Biochemist: The target is the Arm DNA-binding domain-containing protein from Bordetella hinzii, possibly just one domain of it, and the binder is an antibody Fv.

Target: MPIQVVPLTDARCRRAAFKLGGKNKLPDGGGLYLELKPNGSKTWRMRYVRPSTGKESTLTFGNYPAVSLAAAREKRAEAERKIAAGQDPDLKAAAPPPPPPPATTACRRTPSR

Starting Fv: VH: QVQLQQPGAEVVKPGASVRLSCKASGYTFRSYFMNWVKQRPGQGLEWIGNIVLRIGRINHNEKFKSKATLTADTSSSTAYMQLSSLTSDDSAVYYCARPTLYIGSFAYWGQGTTLTVSS VL: DVQMTQSPASLSVSVGETVTITCRASENIDDLLAWYQQKQGKSPQLLVYAADSLLAGVPSRFSGSGSGTQYSLKINSLQSEDFGSYYCQHSYDRVRTFGSGTKLEIK

Where is the site?

Structural biologist: It spans the strands carrying target V49 and E56, nearby loops, and the helix end around A84. Numbering runs sequentially along each chain, without an antibody scheme. Every structure and outcome here is computed rather than measured.

Biochemist: The first mutant combines heavy-chain R54I, T100G, L101R and Y102K. What do the original residues touch?

Structural biologist: R54 hydrogen-bonds to target A84's backbone and rests against A85 and G86, while T100 grazes I3 and V49. L101 pairs backbones with V49 and contacts I83 and A84, and Y102 covers G30 and G31. The mutant scores far below the starting design, our reference, and has no reliable placement. New charges on largely nonpolar surfaces may be responsible, but no mutation is isolated.

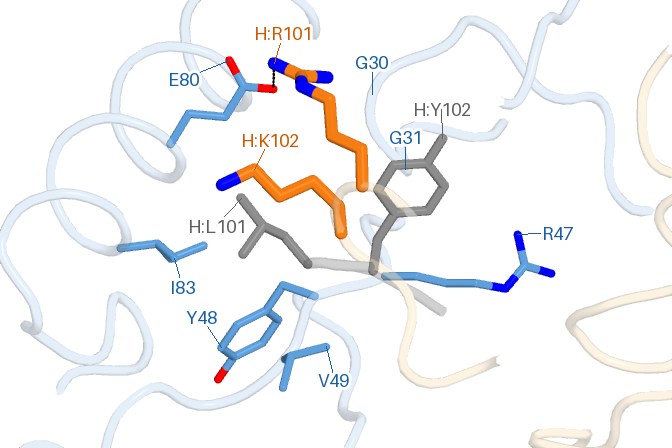
Heavy-chain Y102K and L101R near target G30, G31, V49 and I83, with old side chains gray, new ones orange and target residues blue. These views use one predicted model apiece and draw its polar contacts as dashes; some don't hold up in repeat predictions, and the text doesn't count them.

Biochemist: What about heavy-chain L101P alone?

Structural biologist: It replaces the leucine contacting target V49, I83 and A84, and is predicted to be very damaging. No dependable binding mode emerges. Proline lacks both an amide hydrogen and leucine's reach, so it probably compromises the backbone pairing, the nonpolar fit, or both.

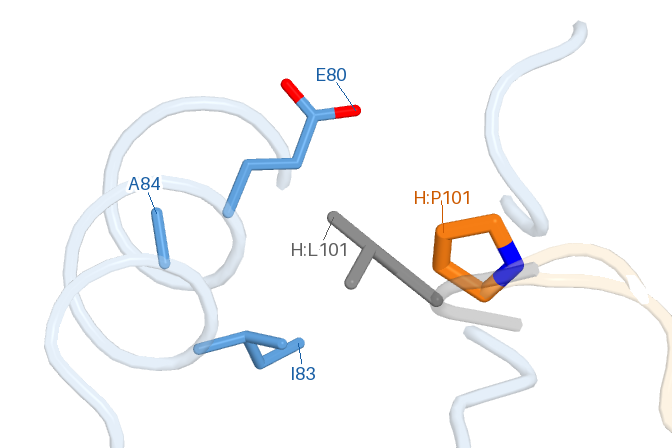
Heavy-chain L101P beside target E80, I83 and A84.

Biochemist: And heavy-chain R54H?

Structural biologist: Arginine sits against target A84, A85 and G86. Histidine is favored by the calculation and enters the reference. It keeps those contacts and adds a hydrogen bond to G86's backbone. The ring may suit this helix end, though the Fv also shifts and loses light-chain contacts with target R47 and K23.

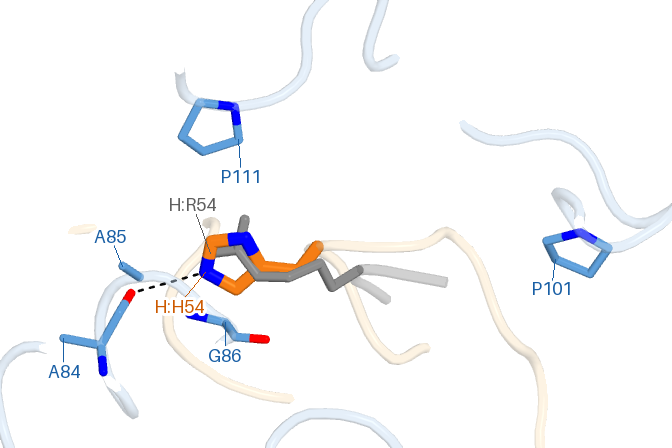
Heavy-chain R54H near target A84, A85 and G86.

Biochemist: How does heavy-chain Y102L fare with G104R?

Structural biologist: Y102 lies over target G30 and G31, and G104's backbone hydrogen-bonds to E56. This mutant is expected to be a much weaker binder, and its position is uncertain. Losing the ring or crowding the glycine's space could each explain that.

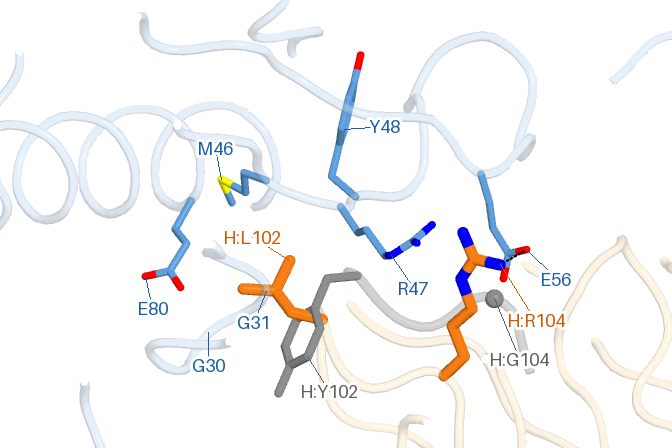
Heavy-chain Y102L and G104R with target G30, G31 and E56.

Biochemist: Take heavy-chain H54K and S105G with light-chain S91A and D93G.

Structural biologist: H54 bonds to the target's helix end, and S105 brushes E56. S91 hydrogen-bonds to E56, and D93 skims G54 and K55. The set is strongly disfavored, with no convincing complex. Removing S91's hydroxyl is one possible cause among several.

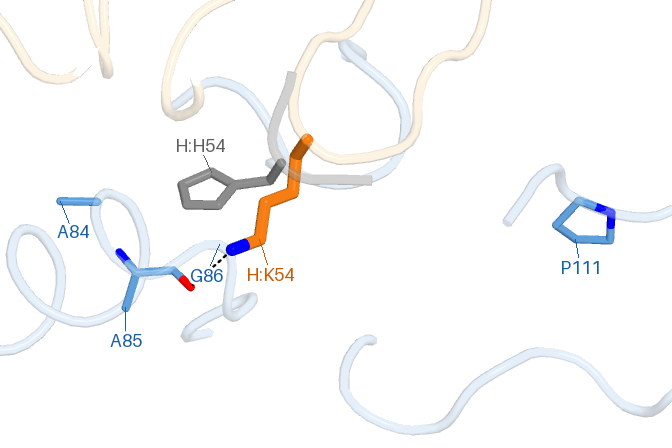
Heavy-chain H54K near target A84, A85 and G86.

Biochemist: What happens with light-chain S53N and R94G?

Structural biologist: S53 has no stable contact, and R94 leans on target T53. The pair scores above the reference and replaces it. N53 lightly meets target K23, P27 and R47, and G94 skirts G54 and K55. As the Fv moves, some hydrogen bonds disappear, but light-chain D52 and D93 form salt bridges with target K23 and K55. Better charge pairing may explain the gain.

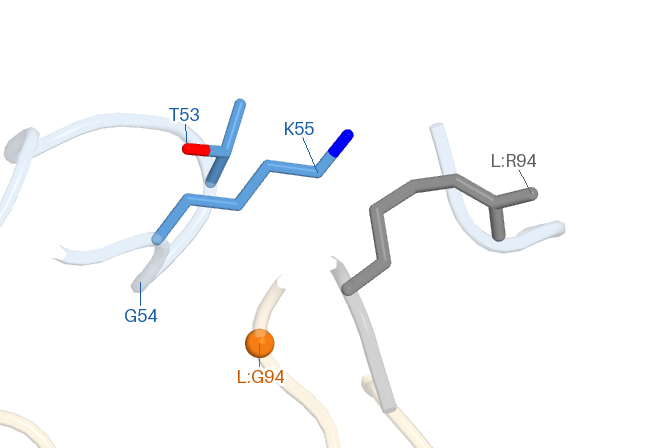
Light-chain R94G beside target T53, G54 and K55.

Biochemist: And heavy-chain Y102F with Y108M?

Structural biologist: Y102 covers target G30 and G31, while Y108 hardly reaches M1. The mutations are predicted to be harmless but bring no gain, so the reference stays. F102 adds contacts with target M46 and E80, and M108 settles against M1. Extra contacts evidently need not improve a design.

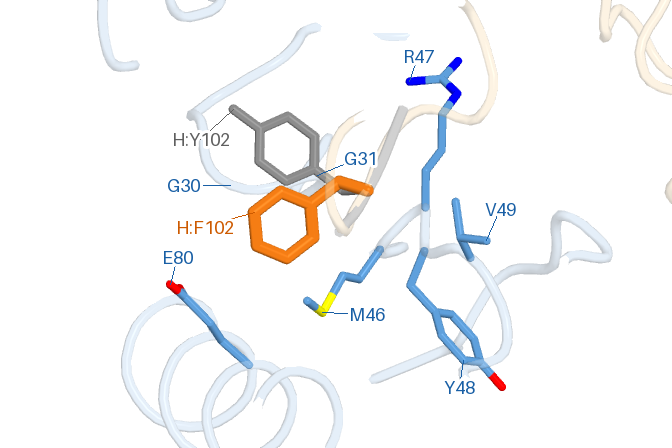
Heavy-chain Y102F among target G30, G31, M46 and E80.

Biochemist: What does heavy-chain A107I do?

Structural biologist: A107 has no lasting target contact in this reference. The mutant scores about level and is not kept. Isoleucine makes no lasting contact either, which probably explains the indifference.

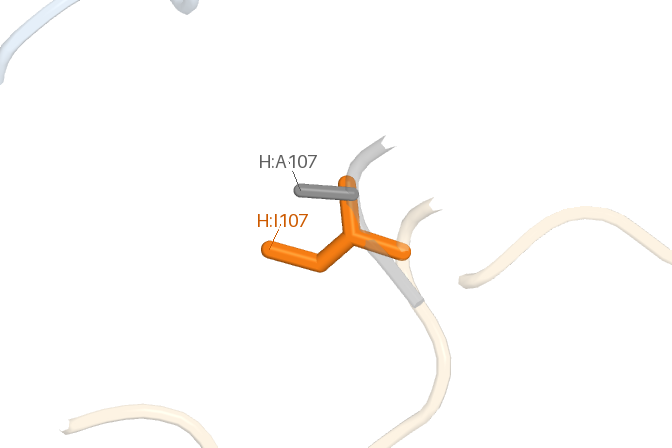
Heavy-chain A107I, with no target residue close enough to draw.

Biochemist: How about heavy-chain Y102R?

Structural biologist: That removes the ring over target G30 and G31, and is predicted to be very harmful. Arginine still touches both, so the contacts alone don't explain it. Glycines leave backbone exposed, and a flat aromatic ring may cover it better than a flexible, charged chain.

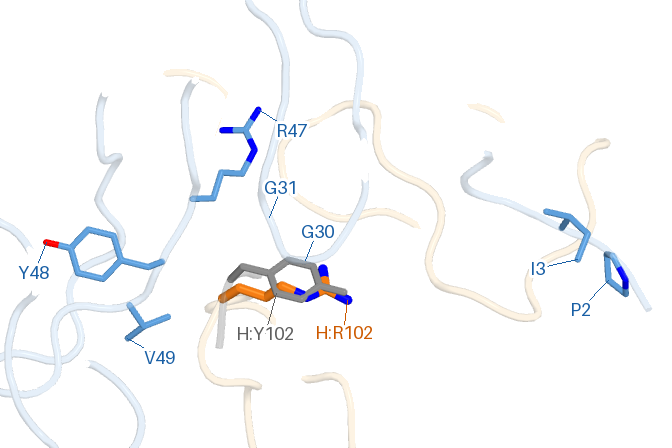
Heavy-chain Y102R near target G30, G31 and Y48.

Biochemist: What of light-chain Y49E and N53F?

Structural biologist: Framework Y49 has no consistent contact, and N53 grazes target K23, P27 and R47. The mutant scores below the reference. F53 reaches target V5 and P27, E49 finds no steady partner, and hydrogen bonds appear elsewhere, so the contacts leave the decline unexplained.

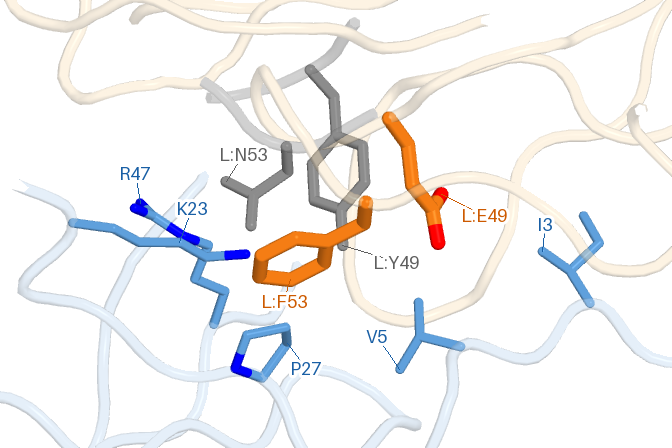
Light-chain N53F and Y49E near target V5, K23, P27 and R47.

Biochemist: Consider heavy-chain V52L with light-chain L32A.

Structural biologist: V52 touches target S52, and L32 touches E56. This mutant is expected to be a stronger binder and becomes the reference. L52 now meets target P51, as does heavy-chain I55, while A32 retains E56. The K55 salt bridge is lost. Better nonpolar fit around the proline or less bulk beside the glutamate could be responsible.

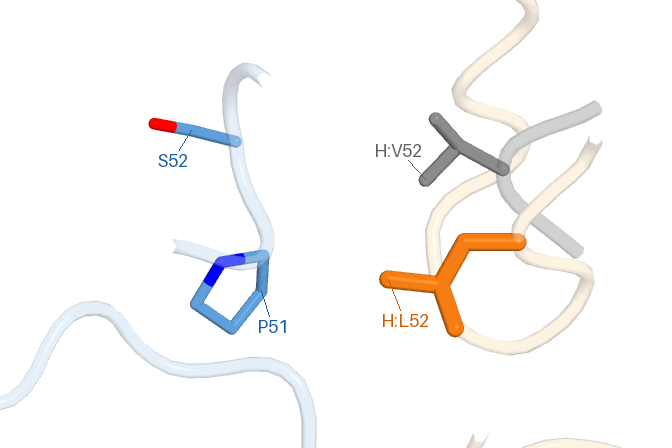
Heavy-chain V52L beside target P51 and S52.

Biochemist: And heavy-chain H54R and L101E with light-chain D31G and A32L?

Structural biologist: H54 now bonds to target A85's backbone, and L101 contacts V49, E80, I83 and A84. D31 forms a salt bridge with K25, and A32 adjoins E56. The combination is predicted to be severely damaging, and no trustworthy arrangement results. Placing glutamate near target E80 and deleting the salt bridge are both plausible causes.

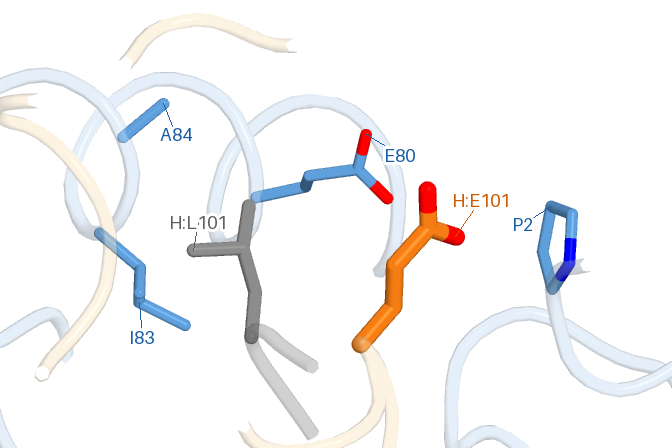
Heavy-chain L101E laid onto the reference pose, near target E80, I83 and A84.

Biochemist: What about heavy-chain I103T?

Structural biologist: I103 rests against target I3. Threonine is predicted to be tolerated, without displacing the reference. It hydrogen-bonds to target E56 instead, while light-chain S91 loses its backbone bond there, so the changes may cancel.

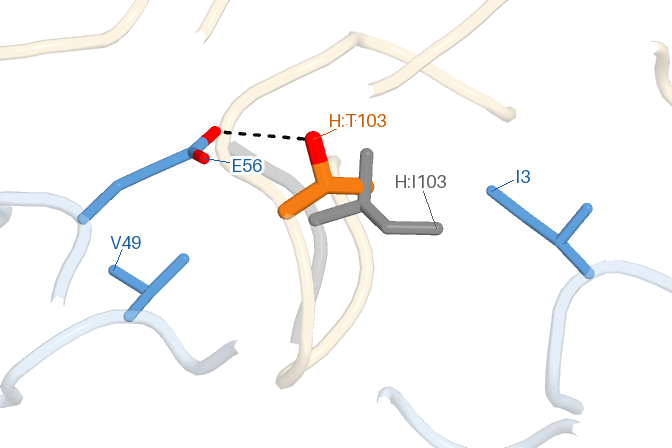
Heavy-chain I103T with target I3, V49 and E56, the old binder laid onto the new pose.

Biochemist: And heavy-chain H54L?

Structural biologist: H54 contacts target A85 and G86, hydrogen-bonding to the former. The calculation finds little difference, and histidine stays. Leucine touches both without the bond, suggesting that it is dispensable.

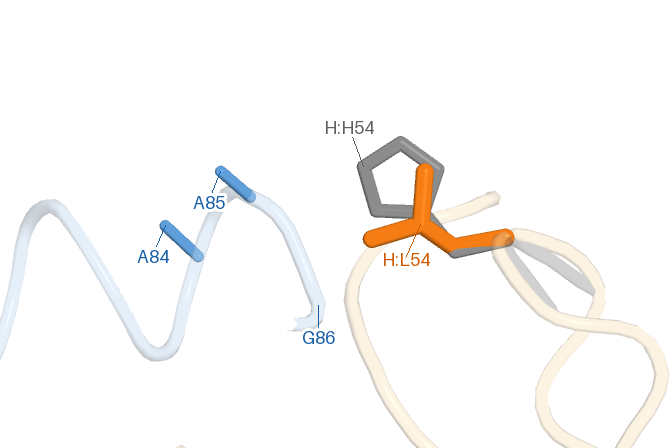
Heavy-chain H54L near target A84, A85 and G86, the old binder laid onto the new pose.

Biochemist: Suppose we combine heavy-chain H54K, I55T, Y102F and A107I.

Structural biologist: H54 sits at target A85 and G86, I55 at P51 and G86, and Y102 over G30 and G31, while A107 is free. Together the mutations are predicted to be advantageous, giving a new reference. K54 touches A85, T55 keeps isoleucine's partners, and I107 reaches P2. F102 adds M46, E80 and Y48, pairing backbones with Y48. Broader coverage may help, but Y102F and A107I each appeared in neutral mutants, so neither earns individual credit.

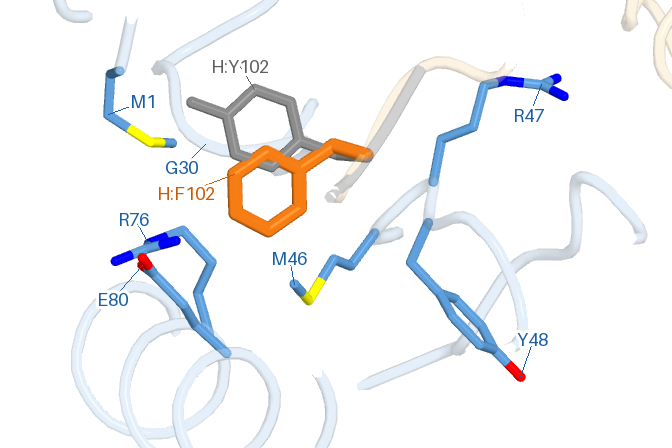
Heavy-chain Y102F among target G30, M46, Y48 and E80.

Biochemist: What happens with heavy-chain S31V and F102Y?

Structural biologist: S31 hydrogen-bonds to target A84's backbone, and F102 lies among G30, G31, M46, Y48 and E80. The mutant scores about the same, leaving the reference unchanged. V31 only brushes A84, while Y102 loses Y48 but hydrogen-bonds to E80. Either ring appears acceptable.

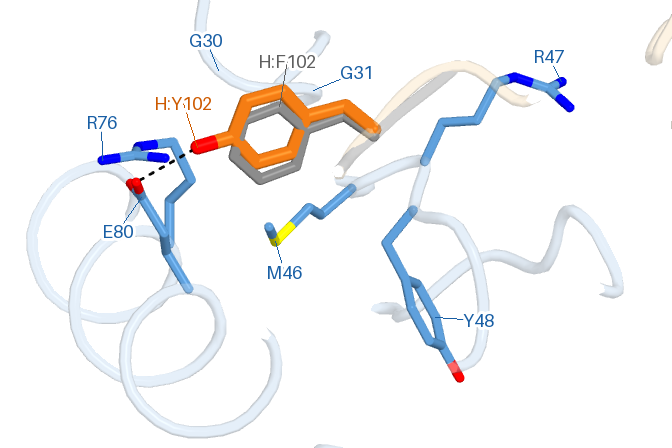
Heavy-chain F102Y among target G30, G31, M46, Y48 and E80.

Biochemist: Which design is best overall?

Structural biologist: The one carrying heavy-chain V52L, R54K, I55T, Y102F and A107I with light-chain L32A, S53N and R94G. It scores far above the start, with a confidently predicted interface.

Final Fv: VH: QVQLQQPGAEVVKPGASVRLSCKASGYTFRSYFMNWVKQRPGQGLEWIGNILLKTGRINHNEKFKSKATLTADTSSSTAYMQLSSLTSDDSAVYYCARPTLFIGSFIYWGQGTTLTVSS VL: DVQMTQSPASLSVSVGETVTITCRASENIDDALAWYQQKQGKSPQLLVYAADNLLAGVPSRFSGSGSGTQYSLKINSLQSEDFGSYYCQHSYDGVRTFGSGTKLEIK

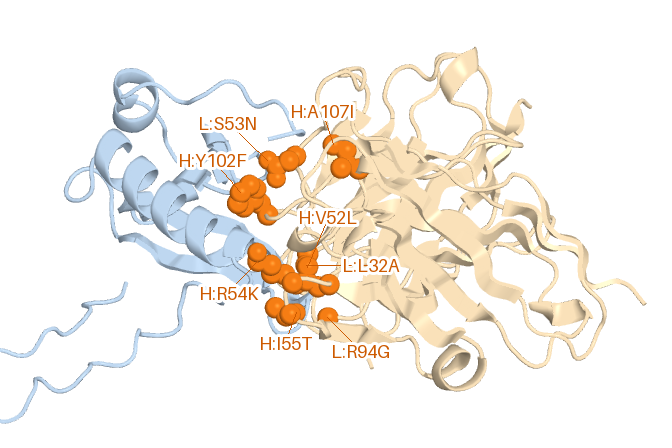
The final complex, with the target pale blue, the binder pale orange and side chains differing from the start as orange spheres.

Biochemist: So what does this target want?

Structural biologist: The predictions favor heavy-chain leucine 101 against target I83 and A84, with its backbone paired to V49, and an aromatic ring at 102 over G30 and G31. Heavy-chain 54 accepts several side chains, and 103 accepts isoleucine or threonine.

With less certainty, because the mutations come in groups, they favor heavy-chain leucine 52 against target P51, and heavy-chain G104 with light-chain S91 and A32 around E56. Light-chain aspartates 31 and 52 complement target K25 and K23.

The clearest things to avoid are proline at heavy-chain 101 and arginine at 102. Charge at 101 and bulk at 104 also look risky, though they appear only in combinations.